Engineer: The target is a DUF952 domain-containing protein from Kitasatospora: MIYHLAPLDDWLHDPGRPYAAASLLTDGFIHCSADEQTVLAVANAFFAEAQGPLMALLIEESLVEPMVKWEAPDGEPPAGATPGILFPHVYGRLNRTAVVGLEKLERGPDGRWATLLPWS

The starting binder is a nanobody, numbered sequentially rather than by an antibody scheme: QVQLVESGGGLVQAGGSLRLSCAASGYTDNIFVVGWYRQAPGKERELVAGILLDDGFTYYADSVKGRFTISRDNAKNTVYLQMNSLKPEDTAVYYCAAREKGKRSPDYWGQGTQVTVSS

The two are predicted to dock like this:
Amino acid sequence: MIYHLAPLDDWLHDPGRPYAAASLLTDGFIHCSADEQTVLAVANAFFAEAQGPLMALLIEESLVEPMVKWEAPDGEPPAGATPGILFPHVYGRLNRTAVVGLEKLERGPDGRWATLLPWS
Amino acid sequence: QVQLVESGGGLVQAGGSLRLSCAASGYTDNIFVVGWYRQAPGKERELVAGILLDDGFTYYADSVKGRFTISRDNAKNTVYLQMNSLKPEDTAVYYCAAREKGKRSPDYWGQGTQVTVSS
């Protein structure tokens, strides 16, 4: 299981087509994380000020059609990430059939992203 | 090997328009993304617009949204950047770049075309 952070509106955009993120054009791939600890670290490092629902896409790697490479972070990993972790990068649009669940990120009392809850 | 040739740059007054063209030649079958980058004197090169060649998903930098449009003709070997409502801050050398599938950075770059916007 690998995880991708997306605003809900981004996931819902153009649902008849494979999922695309701007990082495909800026970086060449869709950013993913290997575990929930790292997902929360990335959310707090890069999505701290995000407005609206922030989702984790639960992705079954064996169902992903584009190439997935497990690569070291560019520079330092976000604070709180699992030590020594590699990041799965999806080199292409993500087929929606590989997403097997959604979880909503919730903020704790201090305003930081603290937990993932099943979406329903 | 892929070669990219830009054209359409020039001098234009603020509020005016230009259309840049990027013609690709060579073995283009593995090209996944085409992007327009710009570099002003003393600044880092920045991506201003990009297009996925499989279905036309587009990206625009915030500084150009609503003013610039990236597009692709039916031949699939030419990508355009329509630049409207030009500002002096848009003055730069504009580069076309192409990225192969599975690459983290562009593999091929054009030589660039100068765009100068006078006030």

How does it sit?

Analyst: All structures and binding shifts here are computed, and none is confirmed by measurement. The binder's Val33, Leu52, Phe57 and Tyr59 surround the target's helical Leu25, with framework Leu47 against target Thr26. In CDR2, Asp55 pairs with target Arg17 and Arg93. In CDR3, Arg99 hydrogen-bonds to the backbone of target Leu24, Gly102's backbone bonds to target Lys69, and Arg104 reaches target Glu71 and Asp74.

Engineer: Would the binder bind better or worse after F32L?

Analyst: Neither, it is predicted to be similar. In CDR1, Phe32 only grazes target Leu24 and Gly92, and leucine makes no lasting contact, so little seems at stake. The starting design remains the incumbent.

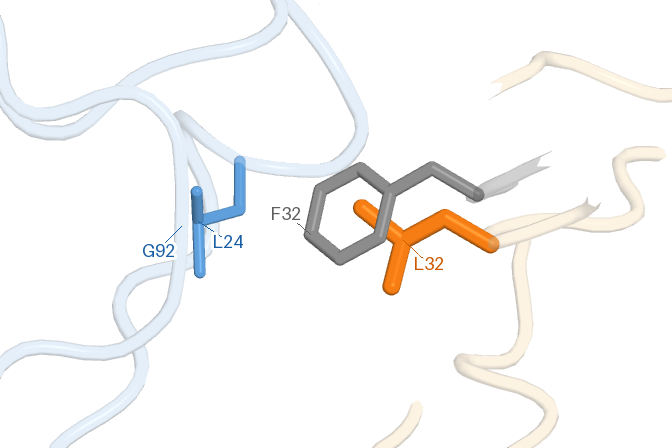
F32L beside target Leu24 and Gly92, with the old side chain gray, the new one orange and target residues blue. Throughout, dashed lines are the polar contacts of just the one model drawn; only those that persist from model to model count as bonds in the text.

Engineer: How does R104P affect recognition of the target?

Analyst: Predicted recognition suffers. Arg104 lies against target Phe29 and Tyr91 and forms salt bridges with Glu71 and Asp74. Proline merely brushes Asp27 and Tyr91, probably lacking the necessary reach and charge. We drop it.

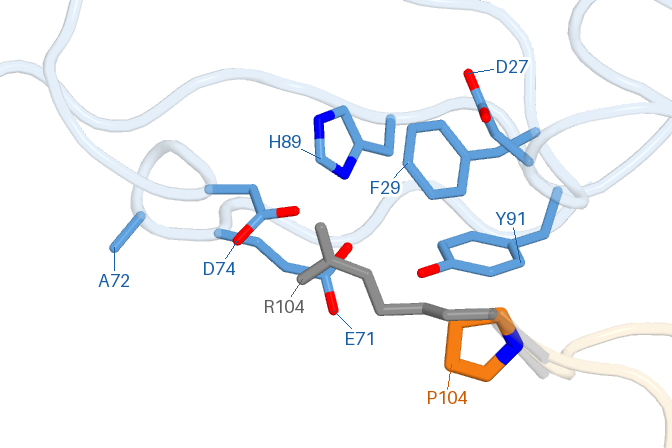
R104P with target Phe29, Glu71, Asp74 and Tyr91.

Engineer: Categorise G50A: affinity-enhancing, reducing or neutral?

Analyst: Affinity-enhancing, as modelled. Gly50 in CDR2 hardly reaches target Leu25, whereas alanine rests against it. The added methyl plausibly fills a small gap, although binder Asp55 loses its packing against target Arg93. This candidate becomes the incumbent.

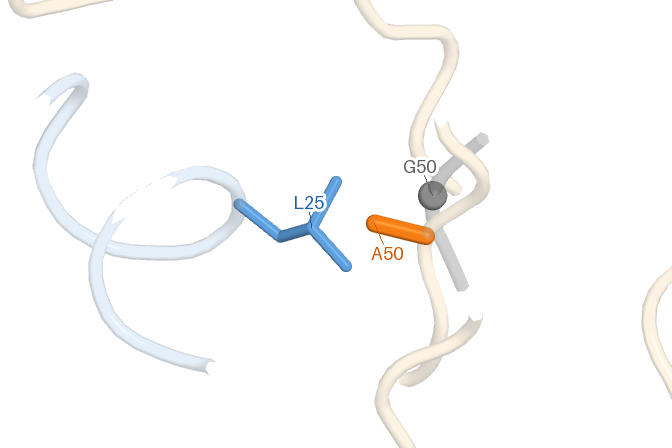
G50A with target Leu25.

Engineer: What is the net effect of giving the incumbent R104K?

Analyst: No net effect is predicted. Lysine retains target Phe29 and the Glu71 salt bridge, but gives up Asp74 and Tyr91. A long, positive side chain apparently suffices. The incumbent keeps arginine.

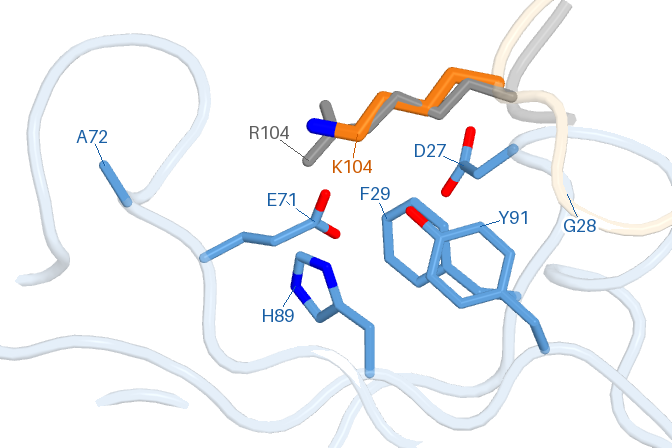
R104K with target Phe29, Glu71 and Tyr91.

Engineer: Is binding gained or reduced with F57R and R104K together?

Analyst: Gained, by prediction. Phe57 in CDR2 touches target Ala20, Ala21 and Leu25. Arginine keeps Ala20 and hydrogen-bonds to the backbone of Pro18, despite approaching the like-charged Arg17 and Arg93. Lys104 holds target Phe29, Tyr91 and Glu71. Since R104K alone is neutral, Arg57 is the likelier contributor. Both changes carry forward.

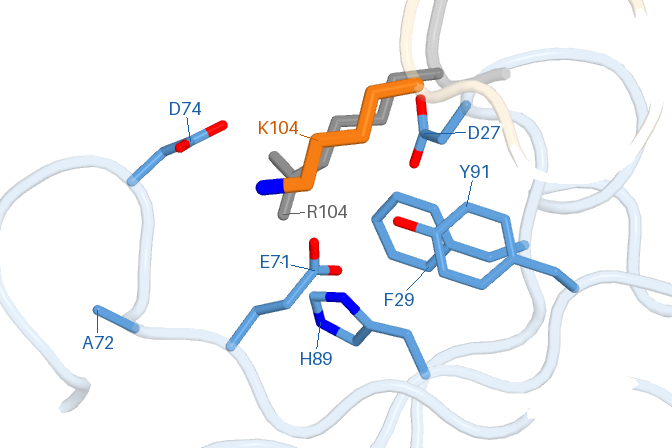
R104K with target Phe29, Glu71, Asp74 and Tyr91.

Engineer: True or false: the candidate with A50W and T58M binds less tightly than the incumbent.

Analyst: True, much less tightly in the prediction. Binder Ala50 sits against target Leu25, which Thr58 only skims. The candidate has no reliable placement, so its contacts are unknown. Tryptophan may overcrowd that spot, but the changes aren't separated. Neither stays.

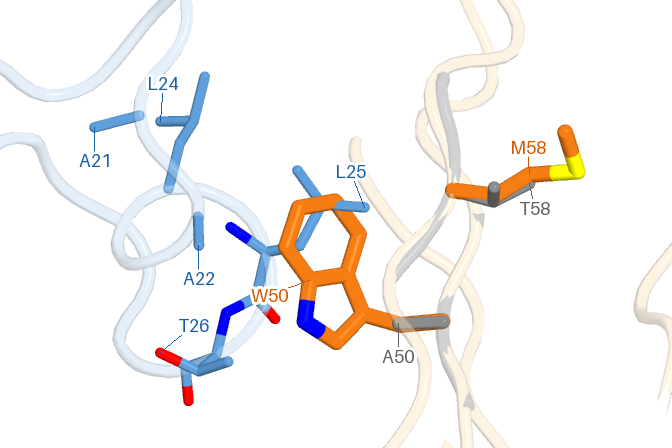
A50W and T58M overlaid on the earlier pose, with target Ala22, Leu24, Leu25 and Thr26.

Engineer: Better or worse after A50I with D55S?

Analyst: Far worse, the prediction says, with no dependable binding arrangement. Isoleucine adds branched bulk beside target Leu25, and serine removes the charge that pairs Asp55 with target Arg17 and Arg93. Either could be responsible, and both are discarded.

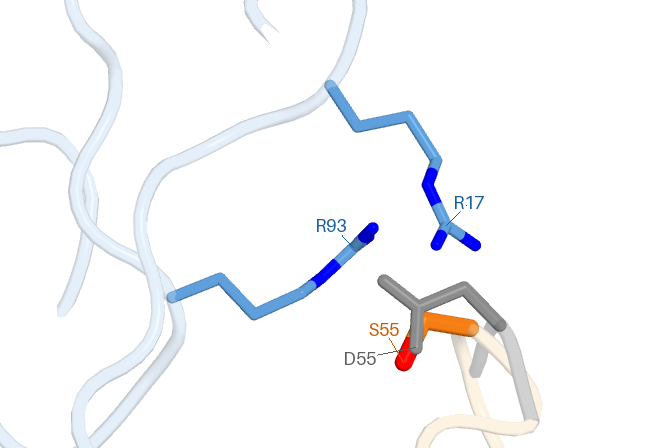
D55S overlaid on the earlier pose, with target Arg17 and Arg93.

Engineer: Help me understand what A50M does to recognition.

Analyst: Predicted recognition suffers badly, and the candidate cannot be placed with confidence. This change stands alone, and even flexible methionine fails. I infer that the space beside target Leu25 fits a methyl and little more, consistent with the tryptophan and isoleucine candidates. Ala50 stays.

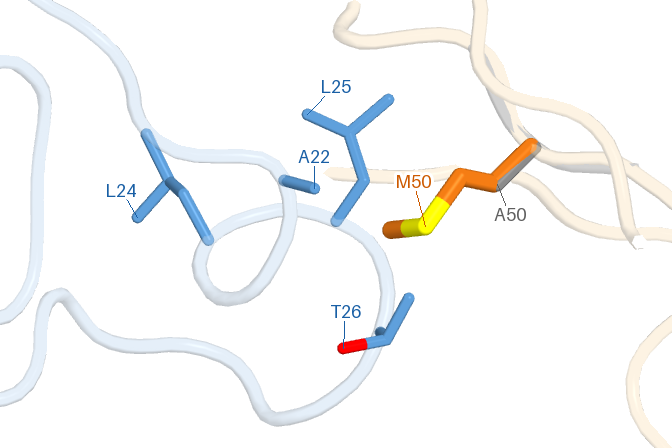
A50M overlaid on the earlier pose, with target Ala22, Leu24, Leu25 and Thr26.

Engineer: How would you categorise I51Q with D55E?

Analyst: Strongly affinity-reducing, as computed. Binder position 51 just grazes target Leu25 either way. Glu55 retains the salt bridge to target Arg93, but loses the one to Arg17 and nears the negative Asp14. The longer acid may be misplaced, or glutamine may disturb the binder's own packing. The incumbent stands.

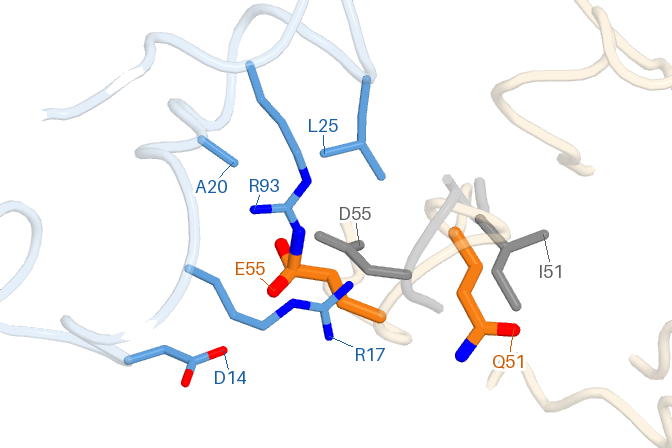
D55E and I51Q with target Asp14, Arg17, Leu25 and Arg93.

Engineer: What is the net effect of V33R with Y59N?

Analyst: A large predicted loss, with no trustworthy model of the complex. Val33 and Tyr59 both cover target Leu25, and Tyr59 also meets Thr26. Charged or polar replacements probably suit that greasy patch poorly, though I can't divide the blame. We keep neither.

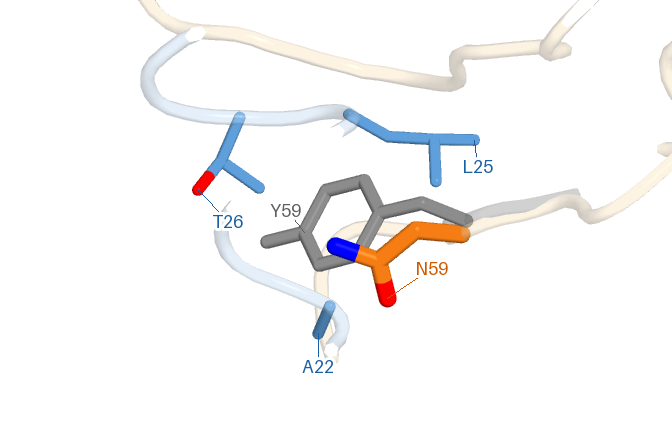
Y59N overlaid on the earlier pose, with target Ala22, Leu25 and Thr26.

Engineer: Is binding gained or reduced with G102N and K104P?

Analyst: Sharply reduced, in the model. Asn102 bonds backbone to backbone with target Tyr91, replacing glycine's bond to Lys69. Pro104 meets target Met67 and Tyr91, abandoning Phe29 and the Glu71 salt bridge. CDR3 appears displaced, and both changes are dropped.

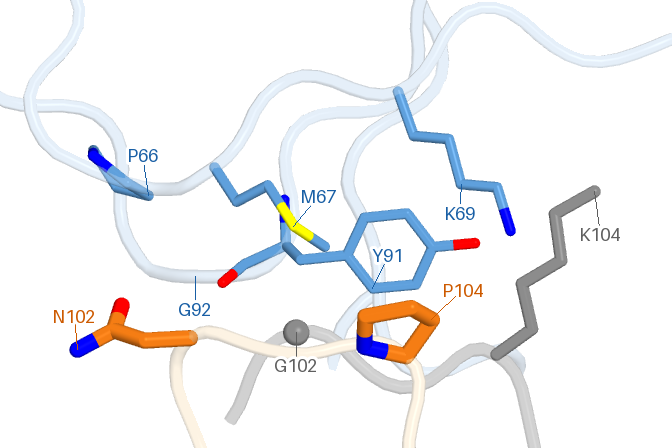
K104P and G102N with target Met67, Lys69 and Tyr91, the old binder overlaid on the new pose.

Engineer: True or false: R57Y binds less tightly than the incumbent.

Analyst: True, as predicted. Tyrosine restores the contacts phenylalanine has with target Ala20, Ala21 and Leu25, but loses the hydrogen bond to Pro18's backbone. That bond may be worth more than a ring's packing, even with positive charges nearby. Arg57 stays.

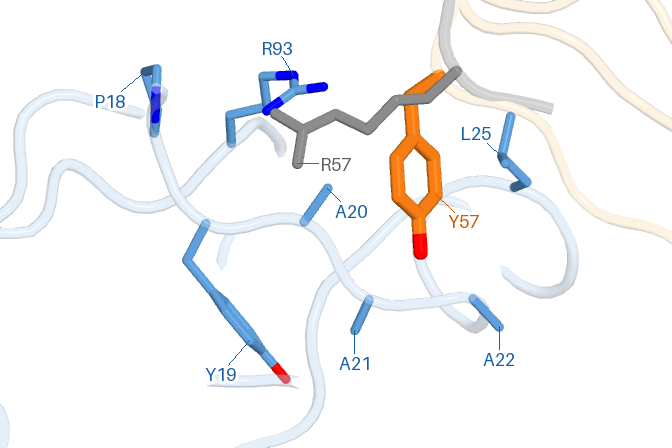
R57Y with target Pro18, Ala20, Ala21 and Leu25.

Engineer: Would Y59V bind better or worse?

Analyst: Much worse, going by the prediction. Valine touches target Ala22 and Leu25 but misses Thr26, and binder Arg57 shifts its hydrogen bond from target Pro18 to Ala20. Hydrophobicity without tyrosine's reach seems insufficient, so the incumbent holds.

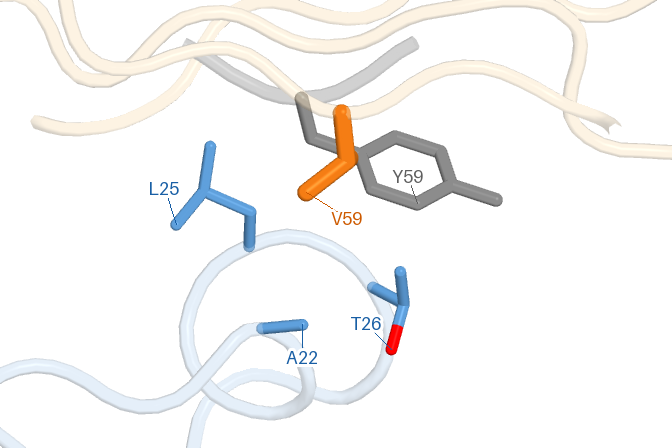
Y59V with target Ala22, Leu25 and Thr26.

Engineer: And how does L52Y affect recognition?

Analyst: Predicted recognition suffers severely. Tyrosine keeps leucine's contacts with target Leu25 and Arg93 and adds Leu24, but binder Leu47 and Tyr59 both lose target Thr26. The larger ring may lever the binder off that part of the helix. Leu52 remains.

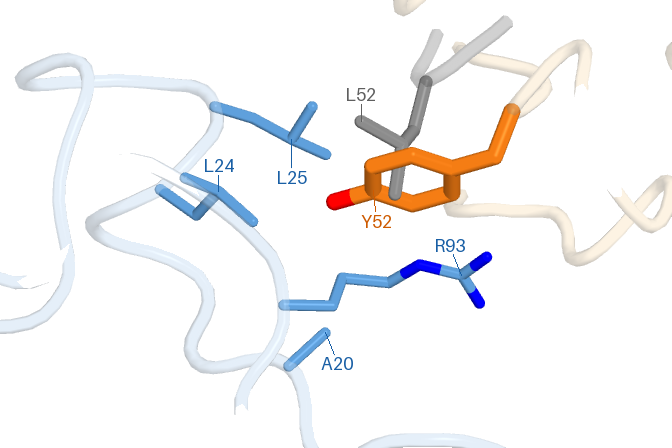
L52Y with target Ala20, Leu24, Leu25 and Arg93.

Engineer: Which category fits K101D with K104P?

Analyst: Strongly affinity-reducing by prediction, with no convincing placement. Binder Lys101 has no lasting target contact, whereas Lys104 pairs with target Glu71. Proline at 104 is already unfavorable alone, and an added acid could compound that near an acidic surface. Neither carries forward.

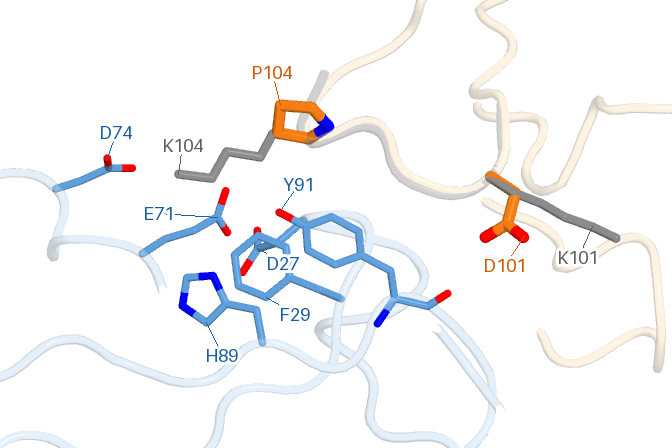
K104P and K101D overlaid on the earlier pose, with target Asp27, Phe29, Glu71 and Asp74.

Engineer: What is the net effect of F32L with D54E?

Analyst: A predicted net gain. Leu32 touches target Gly28 in place of Leu24 and Gly92. Glu54, like aspartate, lies against target Arg93 and forms a salt bridge with it, while binder Lys104 loses target Tyr91. These contacts don't explain the gain, and F32L's neutral result comes from a different background, so neither change gets sole credit. This is the new incumbent.

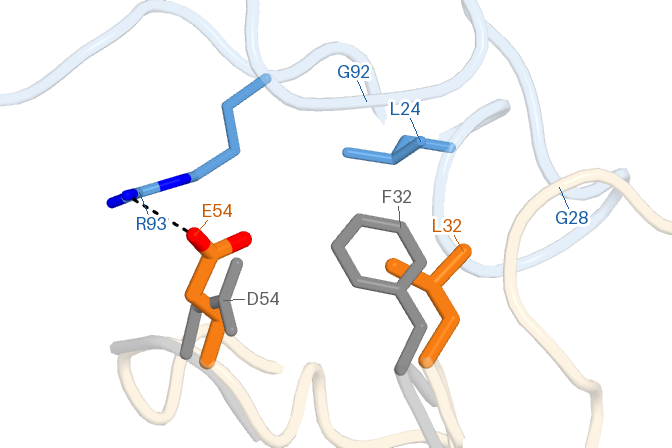
F32L and D54E with target Leu24, Gly28, Gly92 and Arg93.

Engineer: Gained or reduced with L32S and R99T?

Analyst: Greatly reduced, as computed, and the binder finds no credible position. Leu32 touches target Gly28, while Arg99 lies along Asp27 and Gly28 and hydrogen-bonds to the backbone of Thr26 and Asp27. Shorter side chains probably can't reach, though their effects aren't separated. Both are discarded.

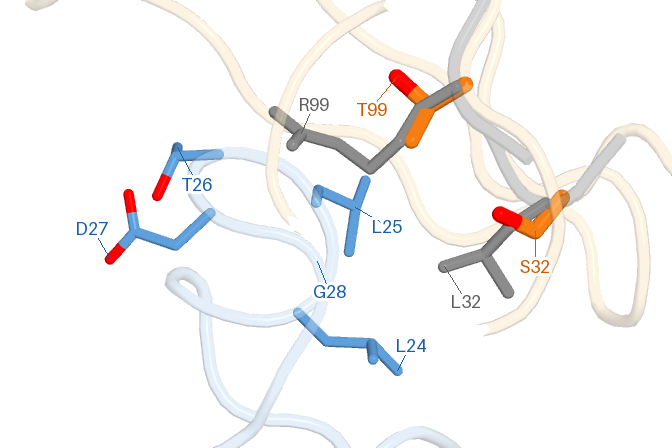
R99T and L32S overlaid on the earlier pose, with target Thr26, Asp27 and Gly28.

Engineer: True or false: Y59S binds less tightly than the incumbent.

Analyst: True, weaker binding is expected. Serine keeps target Leu25 but, like valine, loses Thr26, again suggesting that reach matters. The contacts don't settle why this loss is milder. Tyr59 stays.

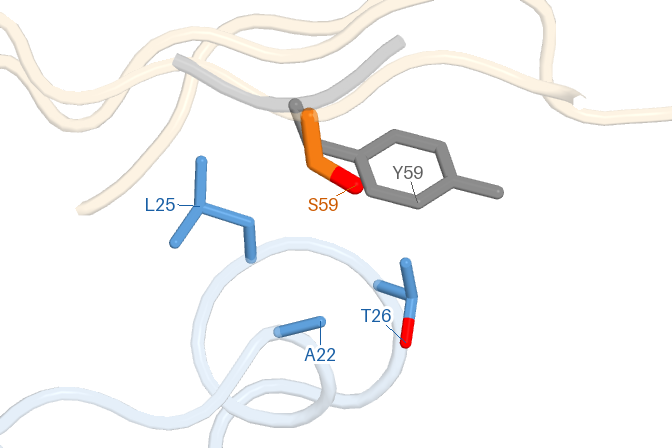
Y59S with target Ala22, Leu25 and Thr26.

Engineer: Better or worse after E54D with D55G?

Analyst: Far worse, by prediction. Asp54 now forms salt bridges with target Arg17 as well as Arg93, but Gly55 offers them only backbone hydrogen bonds. Binder Arg57 also loses target Pro18. A lone acid may not replace the pair, or glycine may loosen the loop. The incumbent stands.

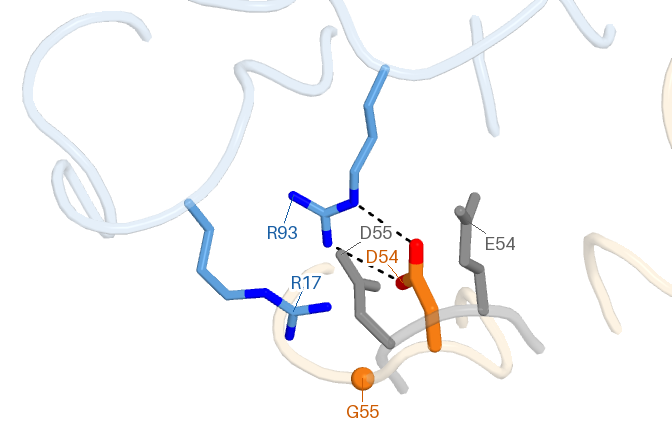
D55G and E54D with target Arg17 and Arg93.

Engineer: Which design is best overall?

Analyst: The one carrying F32L, G50A, D54E, F57R and R104K, which has a confidently modelled interface and is predicted to bind far better than the start: QVQLVESGGGLVQAGGSLRLSCAASGYTDNILVVGWYRQAPGKERELVAAILLEDGRTYYADSVKGRFTISRDNAKNTVYLQMNSLKPEDTAVYYCAAREKGKKSPDYWGQGTQVTVSS

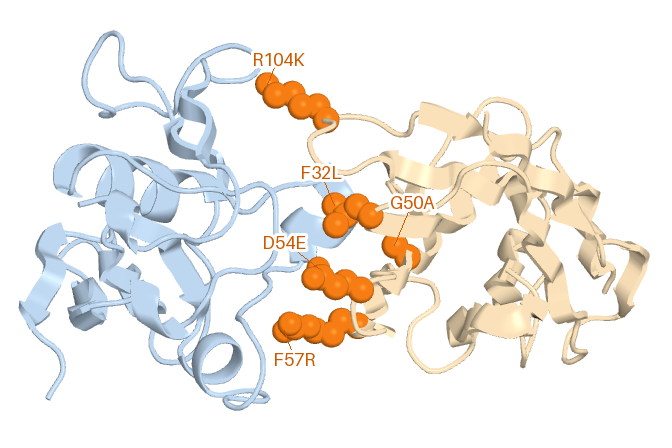
The final complex, with the target pale blue, the binder pale orange and side chains that differ from the start as orange spheres.

Engineer: What does this target want from a binder?

Analyst: The predictions favor a close hydrophobic fit around target Leu25 and Thr26, from binder Val33, Leu47, a small Ala50, a medium-sized Leu52 and a long, aromatic Tyr59. They favor acids at binder positions 54 and 55 facing target Arg93 and Arg17, with glutamate and aspartate the best pairing seen. Binder Arg57 and Arg99 supply hydrogen bonds to the target's backbone, and position 104 suits lysine or arginine, reaching target Phe29 and Glu71.

They disfavor bulk at binder positions 50 and 52, a ring at 57, short side chains at 59 and proline at 104. Replacing Val33, Asp55, Arg99 or Gly102 also looks risky, though that evidence comes only from paired changes.